# A minibinder against a surface loop of Cas5/CasD

The target was Cas5/CasD from Actinomycetes, a protein of the type I-E CRISPR system. Its site was a stretch made mostly of loop, rich in proline and arginine, which offered both nonpolar surface and exposed backbone.

Target sequence: MSVLLMQLAGPLQSWGASSRFARRTTESAPTKSAVVGLLAAALGRLRSDDISDLSGLLFGVRVDQRGTLLRDFHTAHRFVSGDAMPVSERFYLADAVFVAAVEGEKDLIEQLHQALRRPTFLPYLGRRSCPPTRPIDLGVHHDRTLEEALRQEEWRASR

Starting minibinder, 90 residues: MDLYQQLSKAHREKDYDELERIARSDPVIRDYIRELERLQGPVEMMFGKVPDDDGNNVLGIQVWAKDKPGRIIFIVRADNSIDVQADLGQ

In silico complex, binder last:
């Protein structure tokens, strides 16, 4: 089993949460489903592709910098009808820094590592408006558990 | 070939040395990268496709200073226009 570490750092992040009326909220940290989605995109997998191998990964996240909740107001367009939607409220984490980890079979972890270095689709921190400020790839460990890798990784808070 | 075609070909071929060479050869991209390097030292680059709201083919270049807050994002479109979002320090 091997562990891939990822730095998730940028001025804005948005890690999917329930939508209620015209509100799009964010979780306080990256979720497994969001990180799996990011990895799938880096591999070049389409929405219709099987990602069950990625869903089986062990997942963990370390919070190095919590950041602050930021609200943004946004007009969205309804493409089905062509009508403009009402102004929507979007939430972001500002100035957050996380270290995420996935643990799994060695060959899969190496494949994900290469994909993060040379992605098909550029990774974003939840939304396209949220690019990372640092490379996401923090490398692979073959001799440690997920918990050990997260505990031992350098502290990544920017301040 | 034009900038978009060169970058797209090199990306499809996974030729990352060529991607960096092309980026550093374009006057617009080069000058932004040089300024970031002047202010914050060595940079790293990442190249990849960017999903466009209109379904257009675009190619993204993310550039950031090593261990410093500076970053630049370039979006290169099929008509060779370049969008630049630069933050040369925080």
């Amino acid at each position: 089993m091997s562990v891939l570490l990822m730095q998730l750092a940028g001025p804005l992040q948005s890690w999917g949460a329930s939508s209620r009326f015209a509100r799009r909220t964010t979780e306080s940290a990256p979720t497994k489903s969001a990180v799996v989605g990011l990895l799938a995109a880096a591999l070049g997998r389409l929405r219709s592709d099987d990602i069950s191998d990625l869903s089986g990964l062990l997942f963990g996240v370390r919070v190095d910098q919590r950041g602050t909740l930021l609200r943004d107001f946004h007009t969205a367009h309804r493409f089905v009808s062509g009508d403009a939607m009402p102004v929507s409220e979007r939430f972001y984490l500002a100035d957050a820094v996380f270290v995420a980890a996935v643990e799994g079979e060695k060959d899969l972890i190496e494949q994900l590592h290469q994909a993060l270095r040379r992605p098909t689709f550029l990774p974003y921190l939840g939304r396209r408006s949220c690019p990372p400020t640092r490379p996401i790839d923090l490398g692979v460990h073959h001799d440690r558990t997920l918990e050990e890798a997260l505990r031992q990784e350098e502290w990544r808070a920017s301040r | 070939m034009d900038l978009y075609q060169q970058l797209s070909k090199a990306h499809r071929e996974k030729d990352y040395d060529e991607l960096e060479r092309i980026a550093r050869s374009d006057p617009v991209i080069r000058d932004y990268i040089r300024e970031l390097e002047r202010l914050q030292g060595p940079v790293e680059m990442m190249f990849g496709k960017v999903p466009d709201d209109d379904g257009n083919n675009v190619l993204g270049i993310q550039v950031w200073a090593k261990d410093k807050p500076g970053r630049i994002i370039f979006i290169v479109r099929a008509d060779n226009s370049i969008d630049v979002q630069a933050d040369l320090g925080q």

Every structure and binding outcome described here was computed, and none was measured.

In the starting model, the binder's first strand lay along the loop, with its Lys49 making backbone hydrogen bonds to target Thr120 and Leu122. Binder Met46, Val50 and Gln62 gathered around that leucine. The binder's helices met target Arg118 to Thr120, while its second and third strands reached target Pro131, Thr133 and Pro135. Each mutant was made from the running best, initially this design, and compared with it.

## The strands around target Leu122

M46R, in the first strand, was predicted to impair binding severely. Binder Met46 had rested against target Pro119 and Leu122, whereas the arginine mutant could not be placed reliably on the target. A long, charged side chain was probably hard to accommodate against these nonpolar residues.

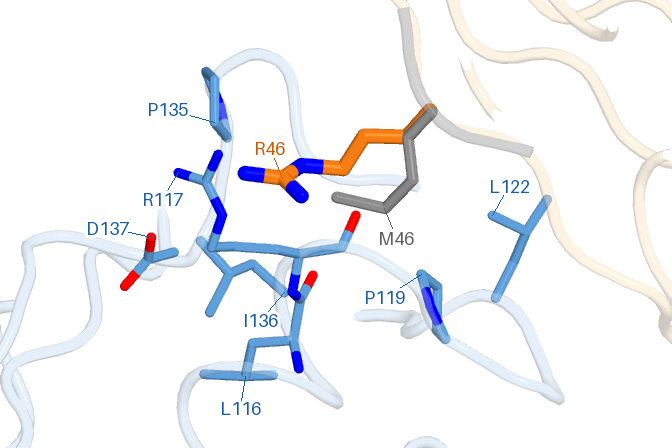
M46R laid onto the earlier design's pose, with the old side chain gray, the new one orange and target residues, including Pro119 and Leu122, blue. Only one of the repeated predictions is pictured each time, with dashes for its possible hydrogen bonds; the text follows the consensus of the predictions, so the two can differ.

A large loss of binding was predicted for G60W, in the second strand. Binder Gly60 had only grazed target Leu122, and with tryptophan no dependable complex emerged. Glycine has no side chain, so it may have left room that the target loop needed.

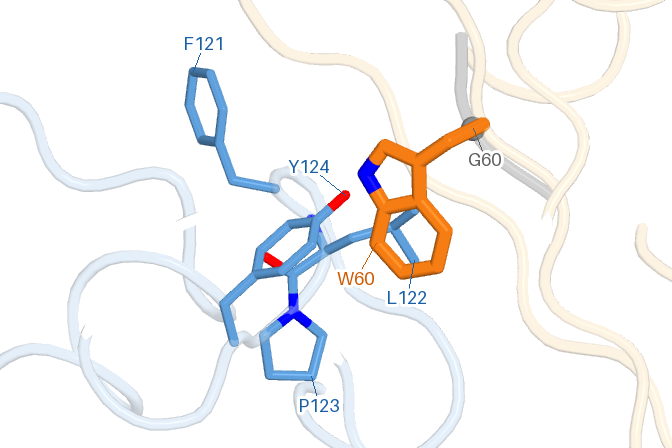
G60W laid onto the earlier design's pose, beside target Phe121, Leu122, Pro123 and Tyr124.

Q62A, on the same strand, was predicted to impair binding greatly. Binder Gln62 had leaned on target Leu122, and the mutant's position on the target was uncertain. Alanine presumably gave up useful packing, the hydrogen-bonding capacity of the amide, or both.

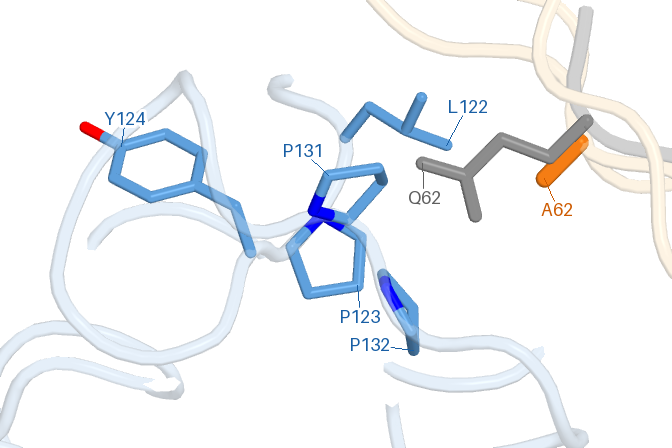
Q62A with target Leu122, Pro123, Tyr124, Pro131 and Pro132.

The first-strand replacement F47M impaired predicted binding. Binder Phe47 had made only glancing contact with target Pro119 and Leu122, yet the mutant had no well-defined placement. Such light contacts did not explain the loss, although the ring may have supported the binder's own fold.

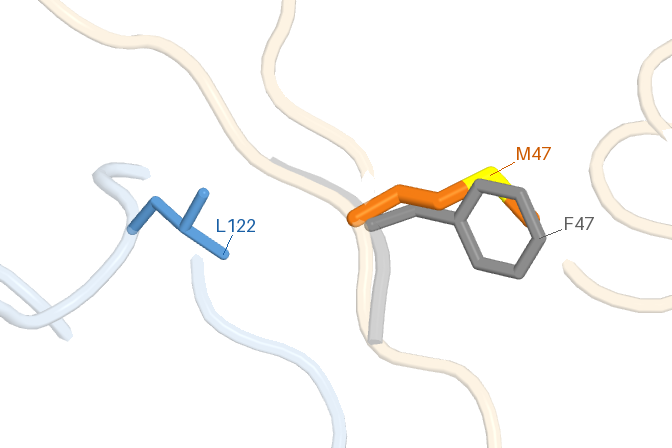
F47M near target Leu122.

K49T left predicted binding essentially unchanged, and the starting design remained the running best. Like lysine, threonine at this first-strand position bonded to the backbone of target Thr120 and Leu122 and lay against Phe121. Those hydrogen bonds used the binder's main chain, which likely explained the tolerance.

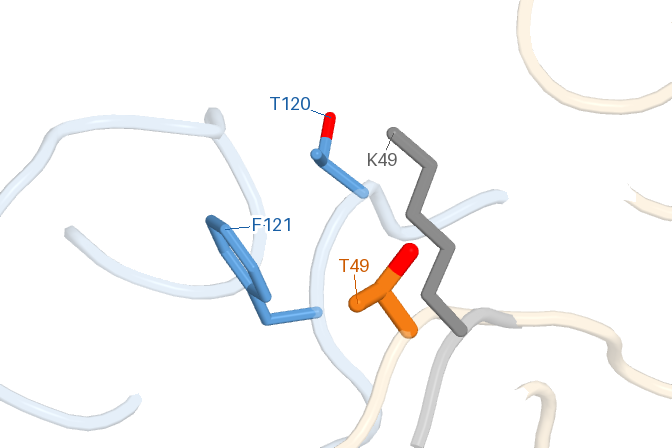
K49T beside target Thr120 and Phe121.

M46Q was predicted to improve binding, and this mutant became the running best. Binder Gln46 kept methionine's packing against target Pro119 and Leu122 and added hydrogen bonds to the backbone of Leu116 and Arg117, at the end of a target helix. Elsewhere, binder Asp52 gained a backbone hydrogen bond to target Arg128, and binder Trp64 bonded to the backbone of target Thr133. Glutamine is neutral and close to methionine in size, so it apparently supplied polar bonds where the larger, charged arginine had not fitted.

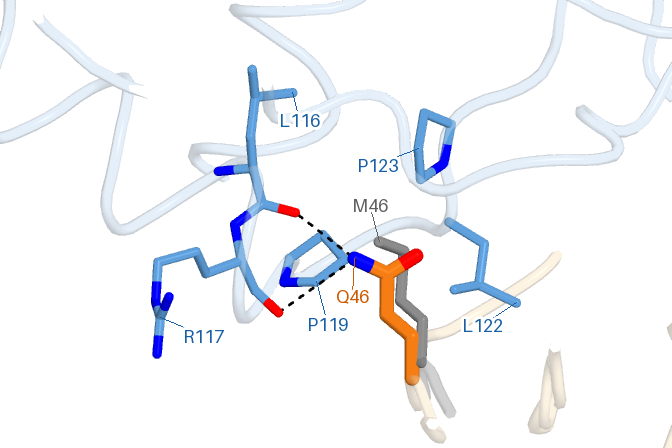
M46Q with target Leu116, Arg117, Pro119, Leu122 and Pro123.

## The sheet facing target Leu122, Pro131 and Thr133

Predicted binding improved with R71W, in the third strand, and the replacement was carried forward. Both arginine and tryptophan lay against target Thr133, while a backbone hydrogen bond from binder Lys68 to target Arg134 disappeared. The contacts alone did not account for the gain, but a broad, rigid ring may have covered this surface better than a flexible, charged chain.

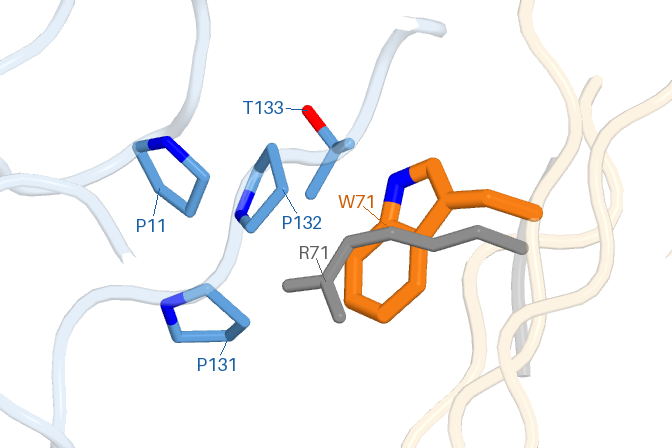
R71W with target Pro11, Pro131, Pro132 and Thr133.

G60M was predicted to impair binding sharply. Where binder Gly60 had brushed target Leu122, methionine left the complex without a trustworthy arrangement. A flexible side chain had now fared as poorly as tryptophan, suggesting that this second-strand position had little room to spare.

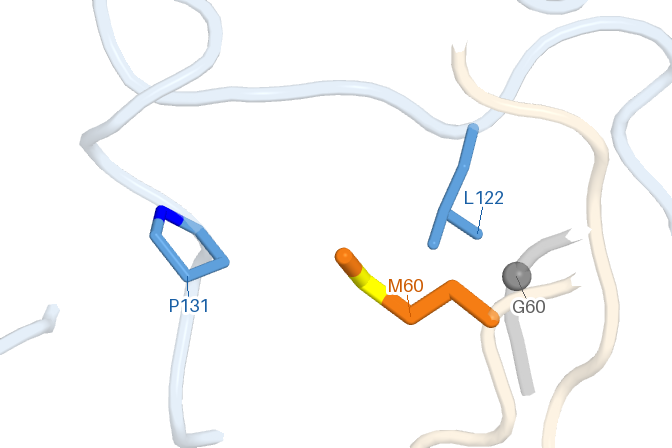
G60M near target Leu122 and Pro131.

The third-strand replacement I73F was predicted to improve binding and joined the running best. Binder Ile73 had touched target Pro131, whereas phenylalanine spanned both Pro131 and Leu122. Binder Gln62 also gained contact with target Pro132, although Trp64 lost its bond to target Thr133. The longer side chain seemed to link nonpolar patches from separate parts of the loop.

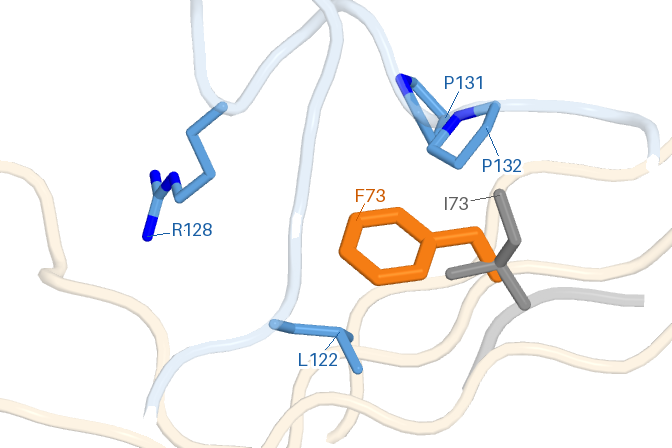
I73F with target Leu122, Arg128, Pro131 and Pro132.

F73M made no appreciable difference to predicted binding, so phenylalanine stayed. Methionine retained the contact with target Leu122 but gave up Pro131. Since isoleucine had met only the proline, reaching the leucine probably mattered more than having an aromatic ring.

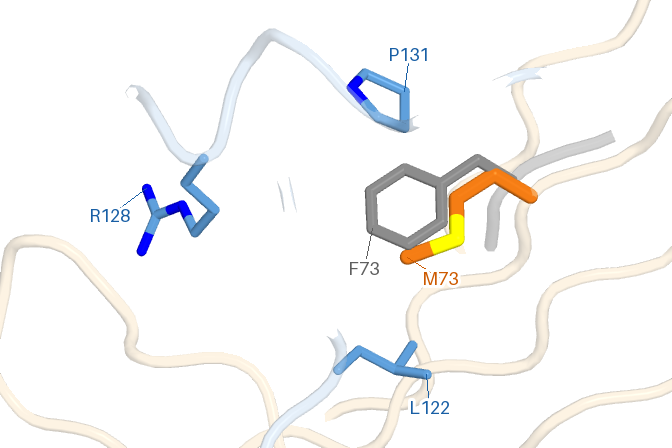
F73M with target Leu122, Arg128 and Pro131.

## The strands and first helix along the target loop

With K49I, predicted binding stayed about level, and lysine was retained. Isoleucine preserved the backbone bonds to target Thr120 and Leu122 and the contact with Phe121. Charged, polar and nonpolar residues had all served here, consistent with a role played mainly by the binder's backbone.

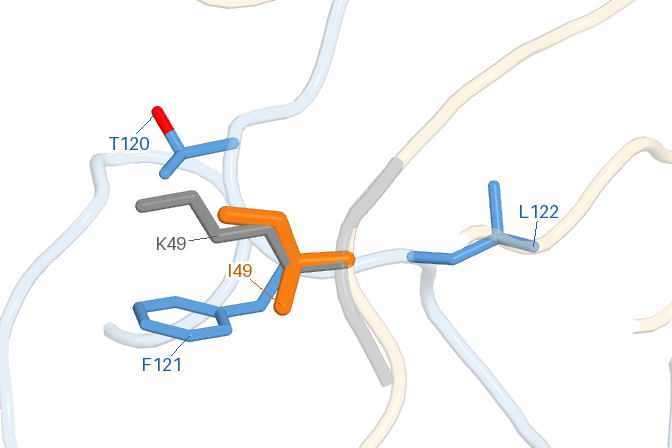
K49I beside target Thr120, Phe121 and Leu122.

R77H, in the third strand, had little predicted effect on binding and was not kept. Binder Arg77 had sat near the likewise positive target Arg128, while histidine made no lasting target contact. Any repulsion relieved was probably small, perhaps because water screened the charges.

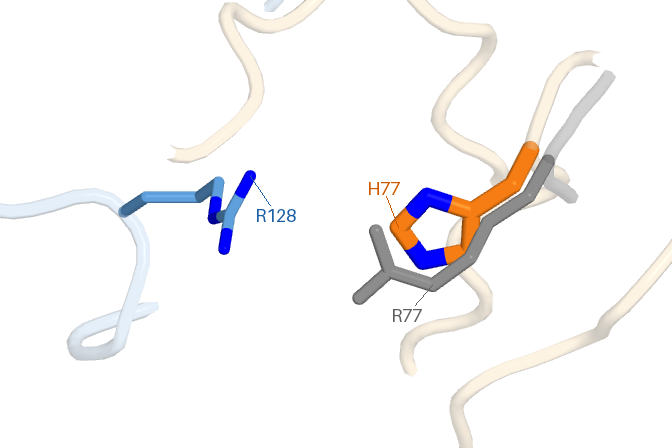
R77H near target Arg128.

The second-strand replacement I61L was predicted to leave binding much as it was, and it was set aside. Either isomer only skimmed target Leu122. Neighbouring binder Gln62 exchanged its packing against target Pro132 for a hydrogen bond to that residue's backbone, with no evident net benefit.

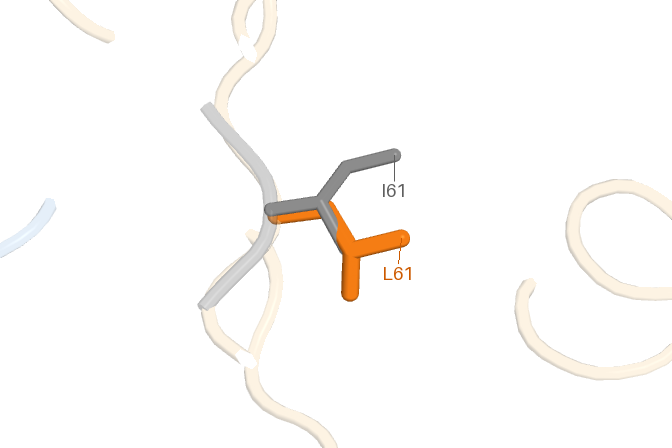
I61L, with no target residue close enough to be drawn.

F47E was predicted to impair binding. Glutamate, like phenylalanine, remained at the fringe of target Pro119 and Leu122, so the contacts offered no explanation. Together with the methionine result, this suggested that the aromatic ring helped hold the binder's first strand in shape.

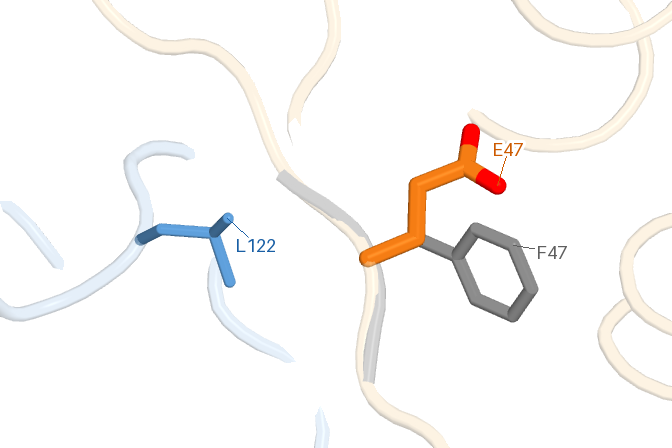
F47E near target Leu122.

For H11W, in the first helix, predicted binding was about the same, and histidine stayed. Binder His11 had bonded to the backbone of target Pro119 and rested on Thr120. Tryptophan kept only the latter contact, and binder Gln62 lost its packing against target Pro132. The larger ring may have compensated, or those interactions may have contributed little.

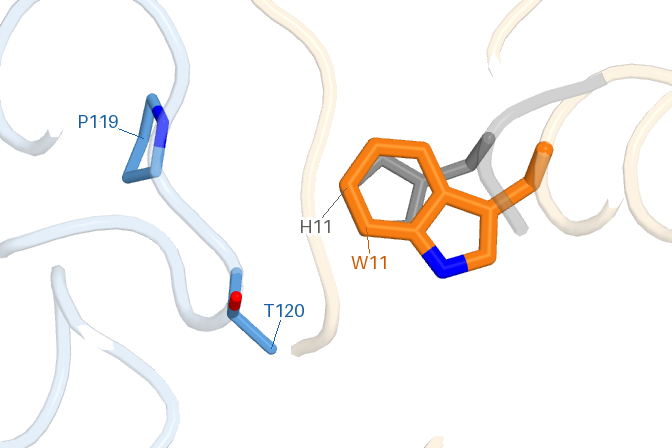
H11W beside target Pro119 and Thr120.

Q62N was predicted to improve binding and was adopted. In the running best, binder Gln62 had pressed against target Leu122 and Pro132 and bonded to the backbone of Pro123. Asparagine only lightly met target Leu122, Pro131 and Pro132, so its own contacts did not explain the gain. A shorter amide may have let the sheet settle more comfortably while still filling space that alanine left empty, although alanine had been tried in an earlier background.

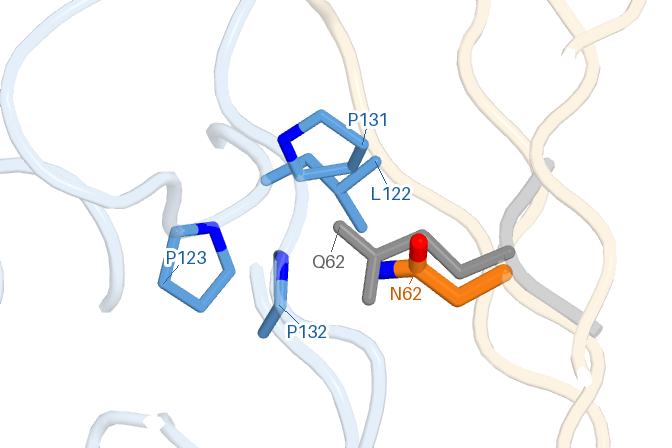
Q62N with target Leu122, Pro123, Pro131 and Pro132.

## The interface as a whole

The best design overall carried M46Q/Q62N/R71W/I73F. It was predicted to bind far better than the start, and its interface was modelled with confidence.

Final sequence: MDLYQQLSKAHREKDYDELERIARSDPVIRDYIRELERLQGPVEMQFGKVPDDDGNNVLGINVWAKDKPGWIFFIVRADNSIDVQADLGQ

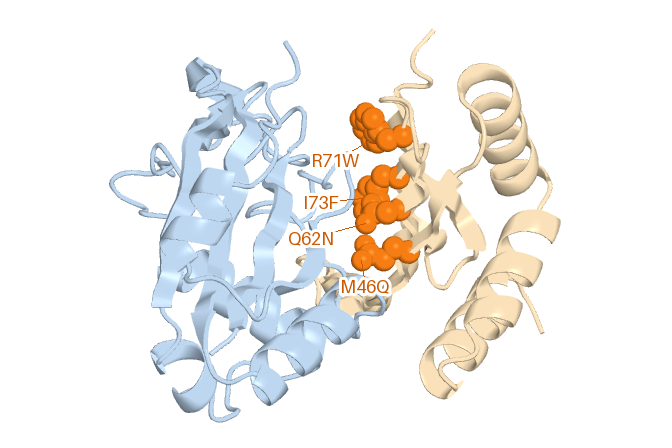
The final complex, with the target pale blue, the binder pale orange and the side chains of M46Q/Q62N/R71W/I73F as orange spheres.

The predictions favored a binder that paired a strand with the backbone of target Thr120 and Leu122, through a position 49 that tolerated varied side chains, and surrounded the leucine with Gln46, Val50 and Phe73. Binder position 46 did best with a neutral amide able to reach the backbone of target Leu116, and position 73 with a nonpolar side chain long enough to meet Leu122. Tryptophan was favored at binder position 71, where it finally covered target Pro11 and Thr133, while binder Trp64 lay along target Pro132 to Pro135. On the other flank, binder His11 and Tyr16 met target Arg118 to Thr120.

The predictions also favored particular residues where the binder hardly met the target: Phe47, Gly60 and the short amide Asn62. They argued against arginine at binder position 46, methionine or glutamate at 47, bulky side chains at 60, and trimming position 62 to alanine.